# Designing a minibinder for a DUF6950 family protein

The starting design is a 78-residue minibinder, built from a helix and several strands, and the prediction finds no reliable place for it on its target, a DUF6950 family protein from Alphaproteobacteria. All structures and binding effects here are computed, not measured.

Target sequence: MHLDDYLDAASRRPWIYGGGHDGWQGHDCTLFLANWAHSFGRGDPGVYRGSYATKEEAVAIIERARGLVPLIMTALVNVGWRGRDGDPQDGDIGVVVCDGIDVGAIRRGRRWIIADEHQLAHLPGNLFIRTVWHP

Starting design: ERERERQRRENEEYIKDMLEIYFGDDLLSYEMEQDGDTIRVIATSSRKDEDGELRRKEFIFKIDDAGIAMVTSVEPLN

The predicted pose of the binder on its target:
Amino acid sequence: MHLDDYLDAASRRPWIYGGGHDGWQGHDCTLFLANWAHSFGRGDPGVYRGSYATKEEAVAIIERARGLVPLIMTALVNVGWRGRDGDPQDGDIGVVVCDGIDVGAIRRGRRWIIADEHQLAHLPGNLFIRTVWHP
Amino acid sequence: ERERERQRRENEEYIKDMLEIYFGDDLLSYEMEQDGDTIRVIATSSRKDEDGELRRKEFIFKIDDAGIAMVTSVEPLN
């Protein structure tokens, strides 16, 4: 799927922690990333999809993994993504720092795109990068 | 004292596991040094840069108030 088509579709997706009963009725901040990676046809990196329903449960999953970096890393490696050795490219998934908080984002042009409860937000592309992954 | 040593071993095993996940089969070696609450890891990959040198990456971990190492950056050295 082309990145711009994915982002357009994702902008209309309902916010549901864990994605809902079957895991595909909506998205949250991490399933936004998982759905993009899944579109490459190498399997679903959203291993917790459908297994949680609240923000508190989502936070507990992240804390058990010791943060977003190891959580996203494990999920993406399992579907064939690799750590990028150069500058971010369109469609890359990264963990960046926004206002002192780790956020998972998709690279598009000179922006990092995140899903929040109300919309897709466009963050500056020069935020501090913890890690970047490419298909 | 025993709890501090157990937590240190758990952090080291966690870091080793994370490096193995990050690099997969490309991980050749790594060196780990702790200075206070900071753990610096230099990992060497079998992948090469444009000059033919093995790629190396620096991972920085900070130990939080509970003694748990948390990754704060991953940067290429070449």

Each step makes one or more swaps in the parent, the best binder so far, and is judged against it.

1. What does N11F/I68G do to the starting design? Prediction: it ranks lower. Binder Asn11 in the helix becomes aromatic, and Ile68 in strand 4 loses its side chain. Glycine can loosen a strand, but neither design docks convincingly, so contacts cannot explain the drop.

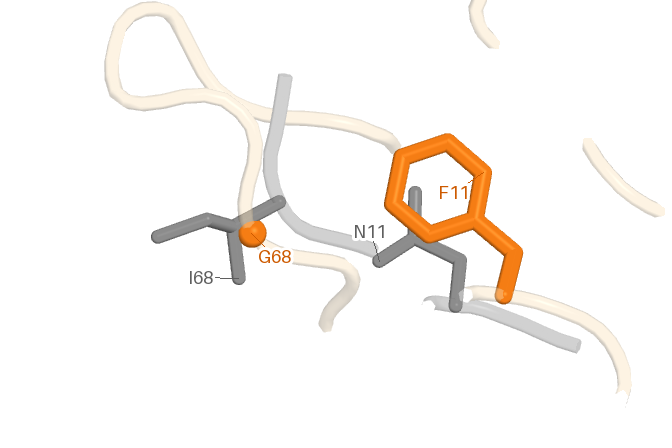
N11F/I68G, with the old binder laid onto the new pose, old side chains gray and new ones orange; target residues, blue in close-ups, are too distant to draw. Throughout, dashed lines are the polar contacts of just the one model drawn; only those that persist from model to model count as bonds in the text.

2. How does R55H/M70Q fare? Prediction: the predicted effect is negative. The binder gives up the dependable positive charge of loop residue Arg55, and Met70 in strand 4 turns polar. Its placement stays uncertain, leaving the cause open.

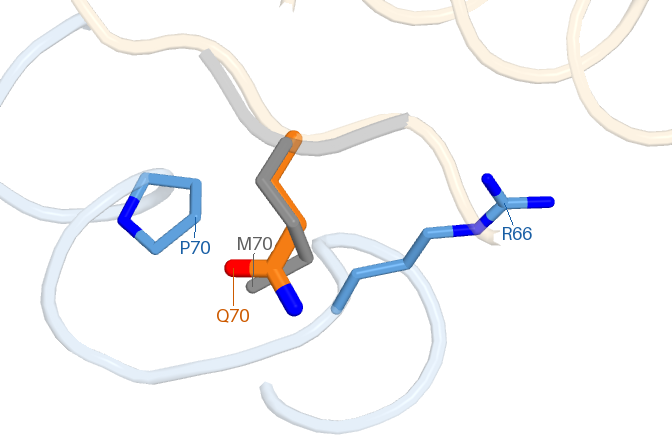
M70Q near target Arg66 and Pro70, with the old binder laid onto the new pose.

3. What happens with I21L/F23S in the binder's helix? Prediction: the ranking is about unchanged. One swap reshapes a hydrophobic side chain, and the other trades a ring for a small hydroxyl group. There is still no dependable interface, and the starting design remains the parent.

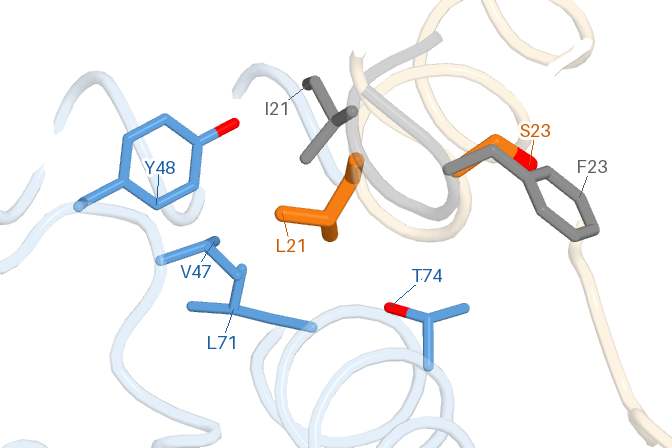
I21L/F23S near target Val47, Tyr48, Leu71 and Thr74, with the old binder laid onto the new pose.

4. What about I21A/T72N? Prediction: it comes out behind. Binder Ile21 shrinks, and Thr72 gives way to a residue generally less suited to strands. Without a settled pose, neither change can be tied to a contact.

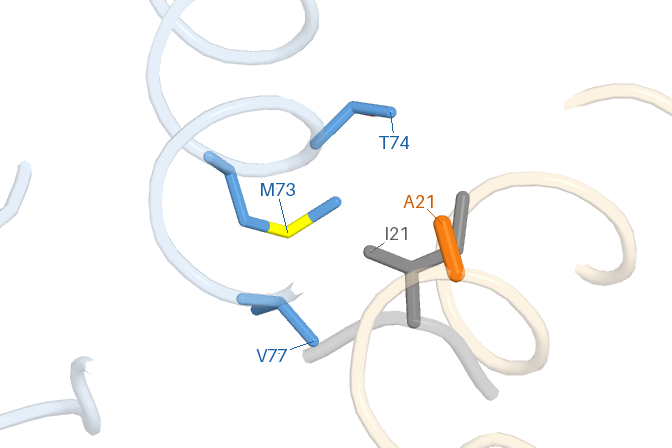
I21A with target Met73, Thr74 and Val77.

5. How does I21E do alone? Prediction: it ranks lower. A negative charge replaces a hydrophobic group on the binder's helix, and no trustworthy binding mode emerges to show why that matters. The starting design is kept.

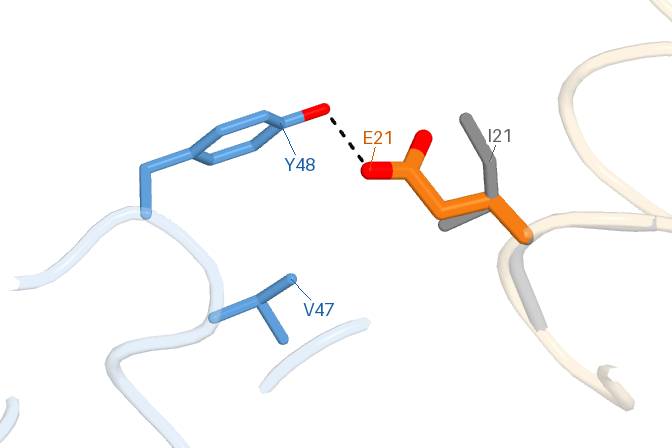
I21E near target Val47 and Tyr48, with the old binder laid onto the new pose.

6. What follows from Q34E/I63V/M70E? Prediction: the design comes out ahead and becomes the parent. The binder now has a defined pose, with its Glu70 lying against target Arg66. Binder Glu34 in strand 1 and Val63 in strand 3 make no lasting contact with the target. An acidic side chain beside an arginine plausibly helps, but the three swaps arrive together and share the credit.

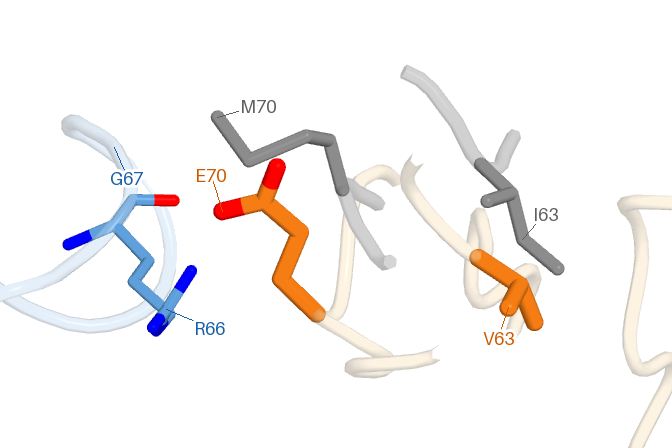
I63V/M70E with target Arg66 and Gly67.

7. How does M18F/K62S compare with this parent? Prediction: the predicted effect is positive, and both swaps are carried forward. Binder Met18 only grazes target Pro70 and Met73, whereas Phe18 rests against Val69 and Met73. A rigid ring probably covers this hydrophobic helix surface better, although K62S, off the interface in strand 3, may contribute. Other contacts shift too: binder Tyr22 meets target Trp133, and binder Ser73 moves from target Arg130 to Phe128. Binder Glu70 and Val71 let go of target Arg66 and Pro70, respectively.

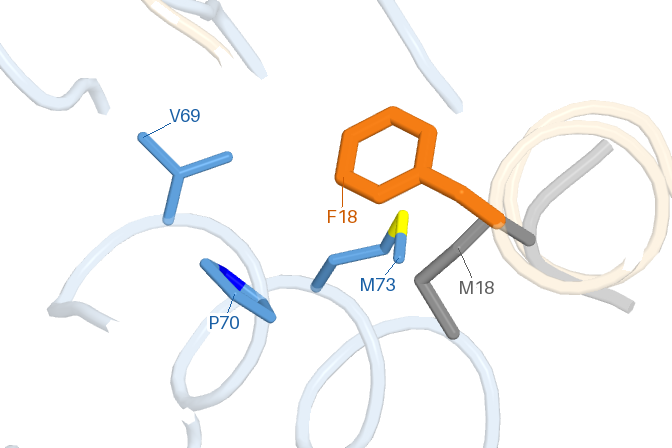
M18F with target Val69, Pro70 and Met73.

8. What does Y14Q do, one helical turn away? Prediction: it ranks far lower. Binder Tyr14 leans on target Arg66, and with glutamine there the whole binder loses its defined pose. Aromatic rings pair well with arginine's long chain and flat charged tip, so this single swap suggests that the ring is an anchor.

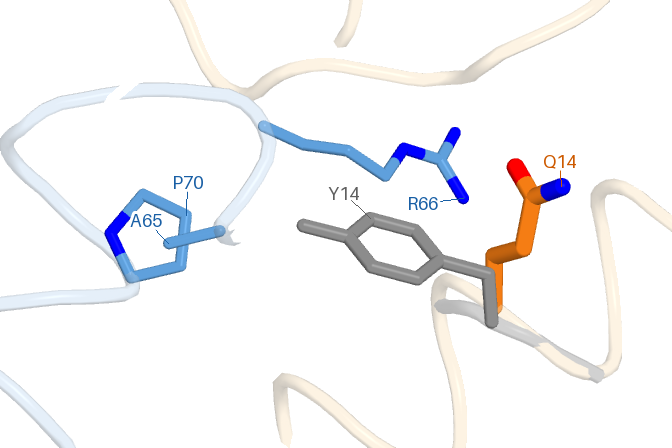
Y14Q with target Ala65, Arg66 and Pro70, the variant laid onto the parent's pose.

9. How does I21E fare in the present parent? Prediction: it ranks higher and is kept. Binder Ile21 touches target Met73; Glu21 preserves that contact and also packs against target Thr74, forming a hydrogen bond with it. Binder Tyr22 loses touch with target Trp133. Glutamate seems to suit this spot by offering a carbon chain to methionine and a polar tip to threonine. The same swap falls behind in step 5, perhaps because that binder has no settled pose to present it to Thr74.

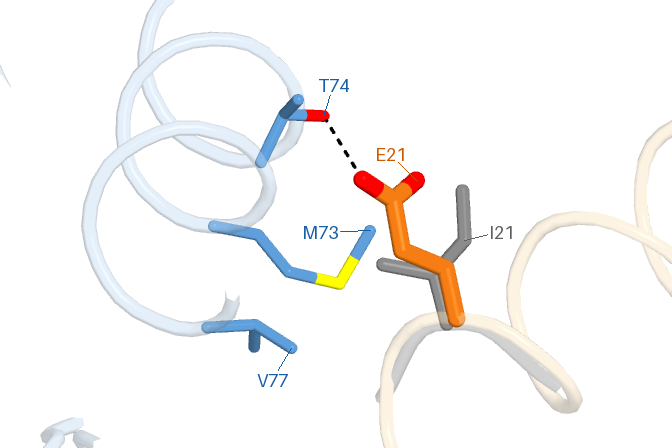
I21E with target Met73, Thr74 and Val77.

10. What comes of D64E/T72A? Prediction: the design falls far behind. In the parent, binder Asp64 in strand 3 has no regular target partner, while Thr72 forms a backbone hydrogen bond with target Arg130. The variant no longer docks reliably, and these contacts do not reveal which swap is responsible.

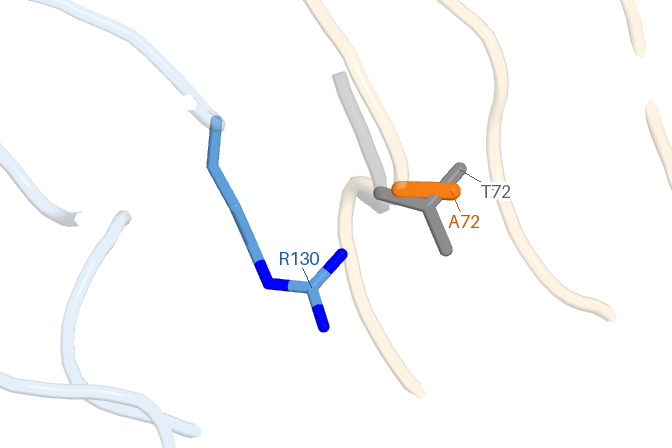
T72A with target Arg130, the variant laid onto the parent's pose.

11. Where does S46T/I68Q land? Prediction: it comes out ahead, giving a new parent. Binder loop position 46 stays off the interface, and Gln68 lies against target Arg66 just as Ile68 does. A polar amide may be a better neighbour for a charged arginine, but the contacts show no clear reason for the gain.

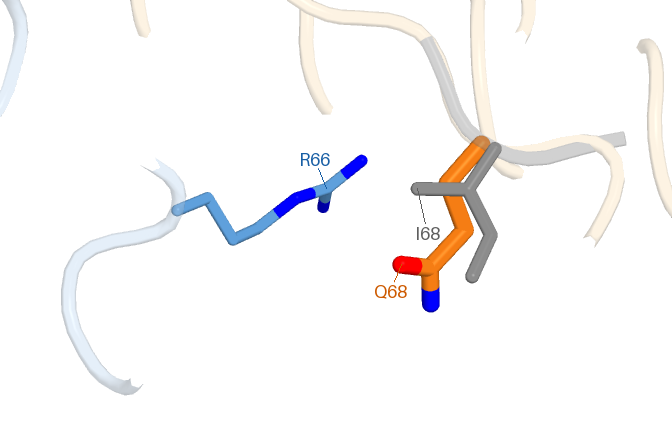
I68Q with target Arg66.

12. What is the effect of D37K/T72A/E75R? Prediction: it is positive, and all three swaps stay. Binder Ala72 retains the backbone hydrogen bond to target Arg130, which evidently does not need threonine's side chain. Binder Lys37 in a loop and Arg75 in strand 4 make the surface more positive without steadily touching the target, so direct contacts leave the gain unexplained. Since alanine is tolerated here, the drop in step 10 may reflect D64E or the different surrounding sequence.

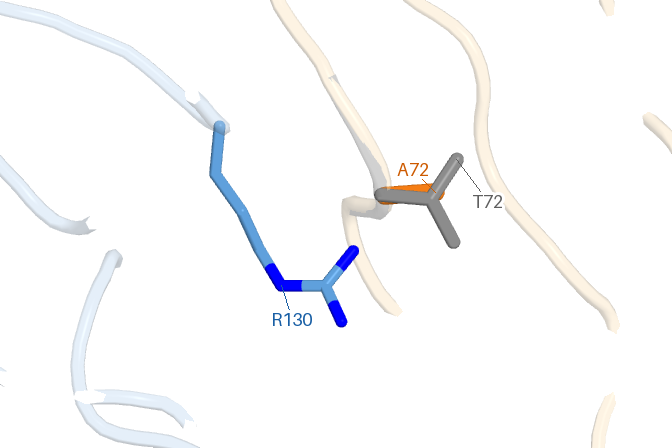
T72A with target Arg130.

13. How does the parent respond to E21N/S73E? Prediction: the variant ranks far lower, and its placement becomes uncertain. Binder Asn21 may be too short to reproduce glutamate's contacts with target Met73 and Thr74. Meanwhile, a larger, charged residue replaces binder Ser73 next to target Phe128. Either change could be the cause.

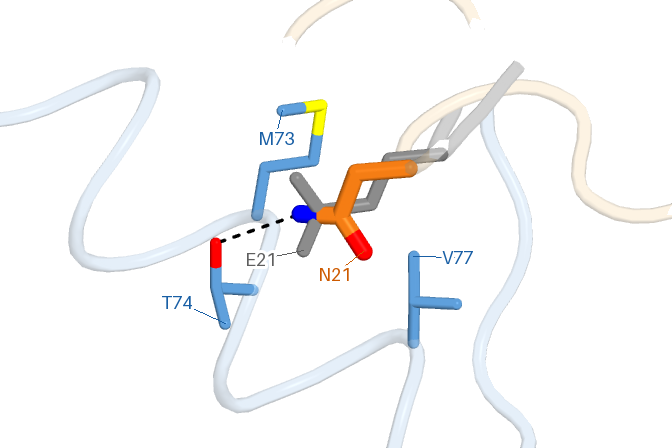
E21N with target Met73, Thr74 and Val77.

14. What does A69E/V71M do in strand 4? Prediction: it comes out behind. Binder Glu69 keeps alanine's backbone hydrogen bond to target Arg66 and adds a salt bridge with it. Binder Met71 keeps valine's contact with target Val69 and also reaches Thr131. These added contacts do not account for the loss; one possible cost is replacing strand-friendly valine with a flexible side chain.

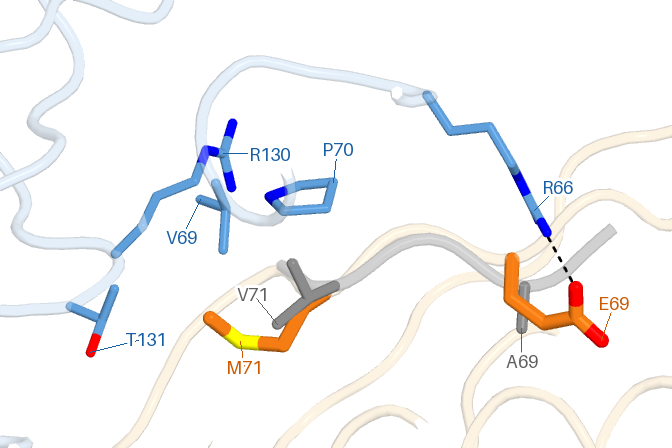
A69E/V71M with target Arg66, Val69, Pro70, Arg130 and Thr131.

15. How does Y14W/P76N fare? Prediction: it ranks higher and becomes the parent. Binder Trp14 holds tyrosine's contact with target Arg66 and extends to Pro70. At the end of strand 4, binder Asn76 stays against target Asp85 and adds a hydrogen bond to the backbone of target Arg84, something proline's side chain cannot do. Both the broader ring and the new bond may contribute.

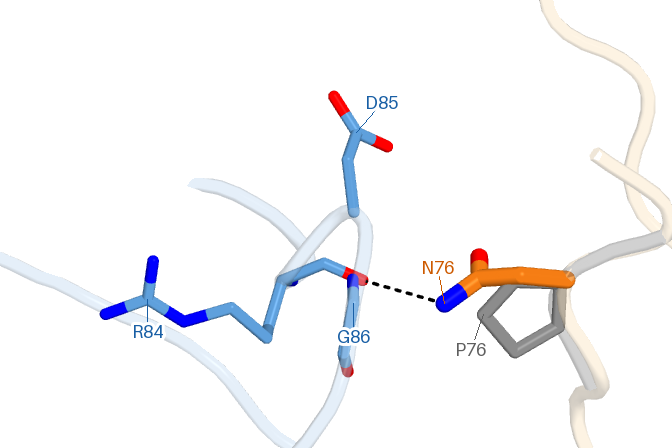
P76N with target Arg84, Asp85 and Gly86.

16. What happens with E21R/Y22W/S73L? Prediction: the predicted effect is strongly negative, and the binder has no dependable pose. Arginine reverses the binder's charge beside target Met73 and Thr74, tryptophan enlarges the ring against target Met73 and Gly83, and leucine adds bulk beside target Phe128. Crowding is a reasonable guess, but no single swap can be blamed.

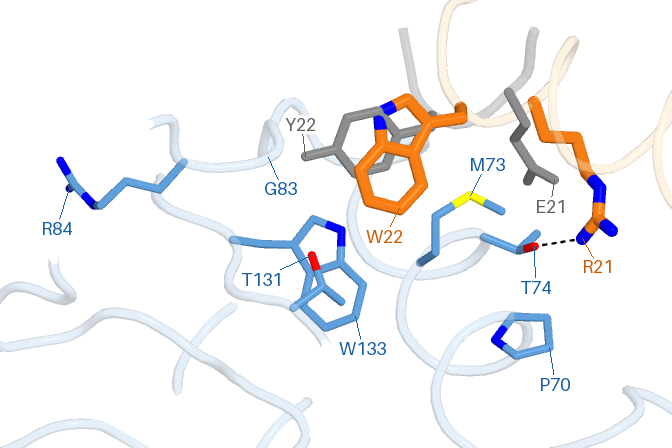
E21R/Y22W with target Pro70, Met73, Thr74, Gly83, Arg84, Thr131 and Trp133.

The best design overall comes from step 15. It ranks far higher than the start and has a confidently predicted interface. It carries Y14W/M18F/I21E/Q34E/D37K/S46T/K62S/I63V/I68Q/M70E/T72A/E75R/P76N.

Final design: ERERERQRRENEEWIKDFLEEYFGDDLLSYEMEEDGKTIRVIATSTRKDEDGELRRKEFIFSVDDAGQAEVASVRNLN

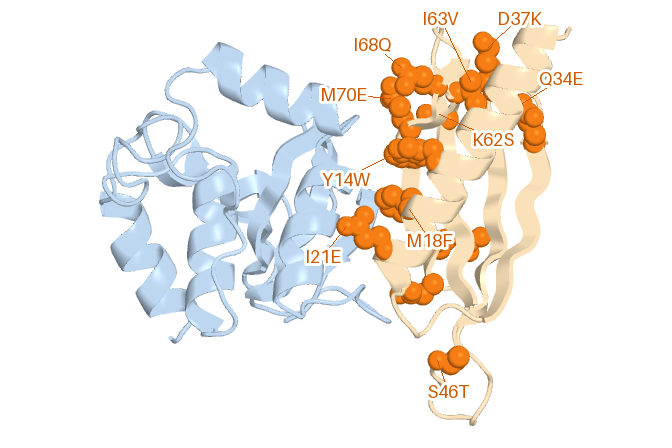
The final complex, with the target pale blue, the binder pale orange and side chains that differ from the start as orange spheres.

What does this target want from a binder? On the binder's helix, the predictions favor aromatic side chains: Trp14 against target Arg66 and Pro70, Phe18 over Val69, Pro70 and Met73, and Tyr22 beside Met73 and Gly83. Once the binder is seated, they favor glutamate at position 21, which can both pack against target Met73 and hydrogen-bond to Thr74.

Along strand 4, the modelled interface relies on backbone hydrogen bonds and compact side chains. Binder Ala69 bonds to target Arg66, with binder Gln68 packed alongside, while binder Ala72 and Val74 bond to target Arg130. Binder Val71, Ser73 and Val74 meet target Val69, Phe128 and Thr131, respectively. The target's Arg84–Asp85 loop takes polar and positive partners: binder Asn76 and Lys57 bond to the Arg84 backbone, and binder Arg47, Arg55 and Lys57, all present from the start, form salt bridges with Asp85.

The predictions argue most directly against losing the ring at binder position 14. With less certainty, because the swaps come in groups, they disfavor replacing Glu21 with asparagine or arginine and enlarging binder positions 22, 69, 71 or 73, even where a larger side chain adds a contact.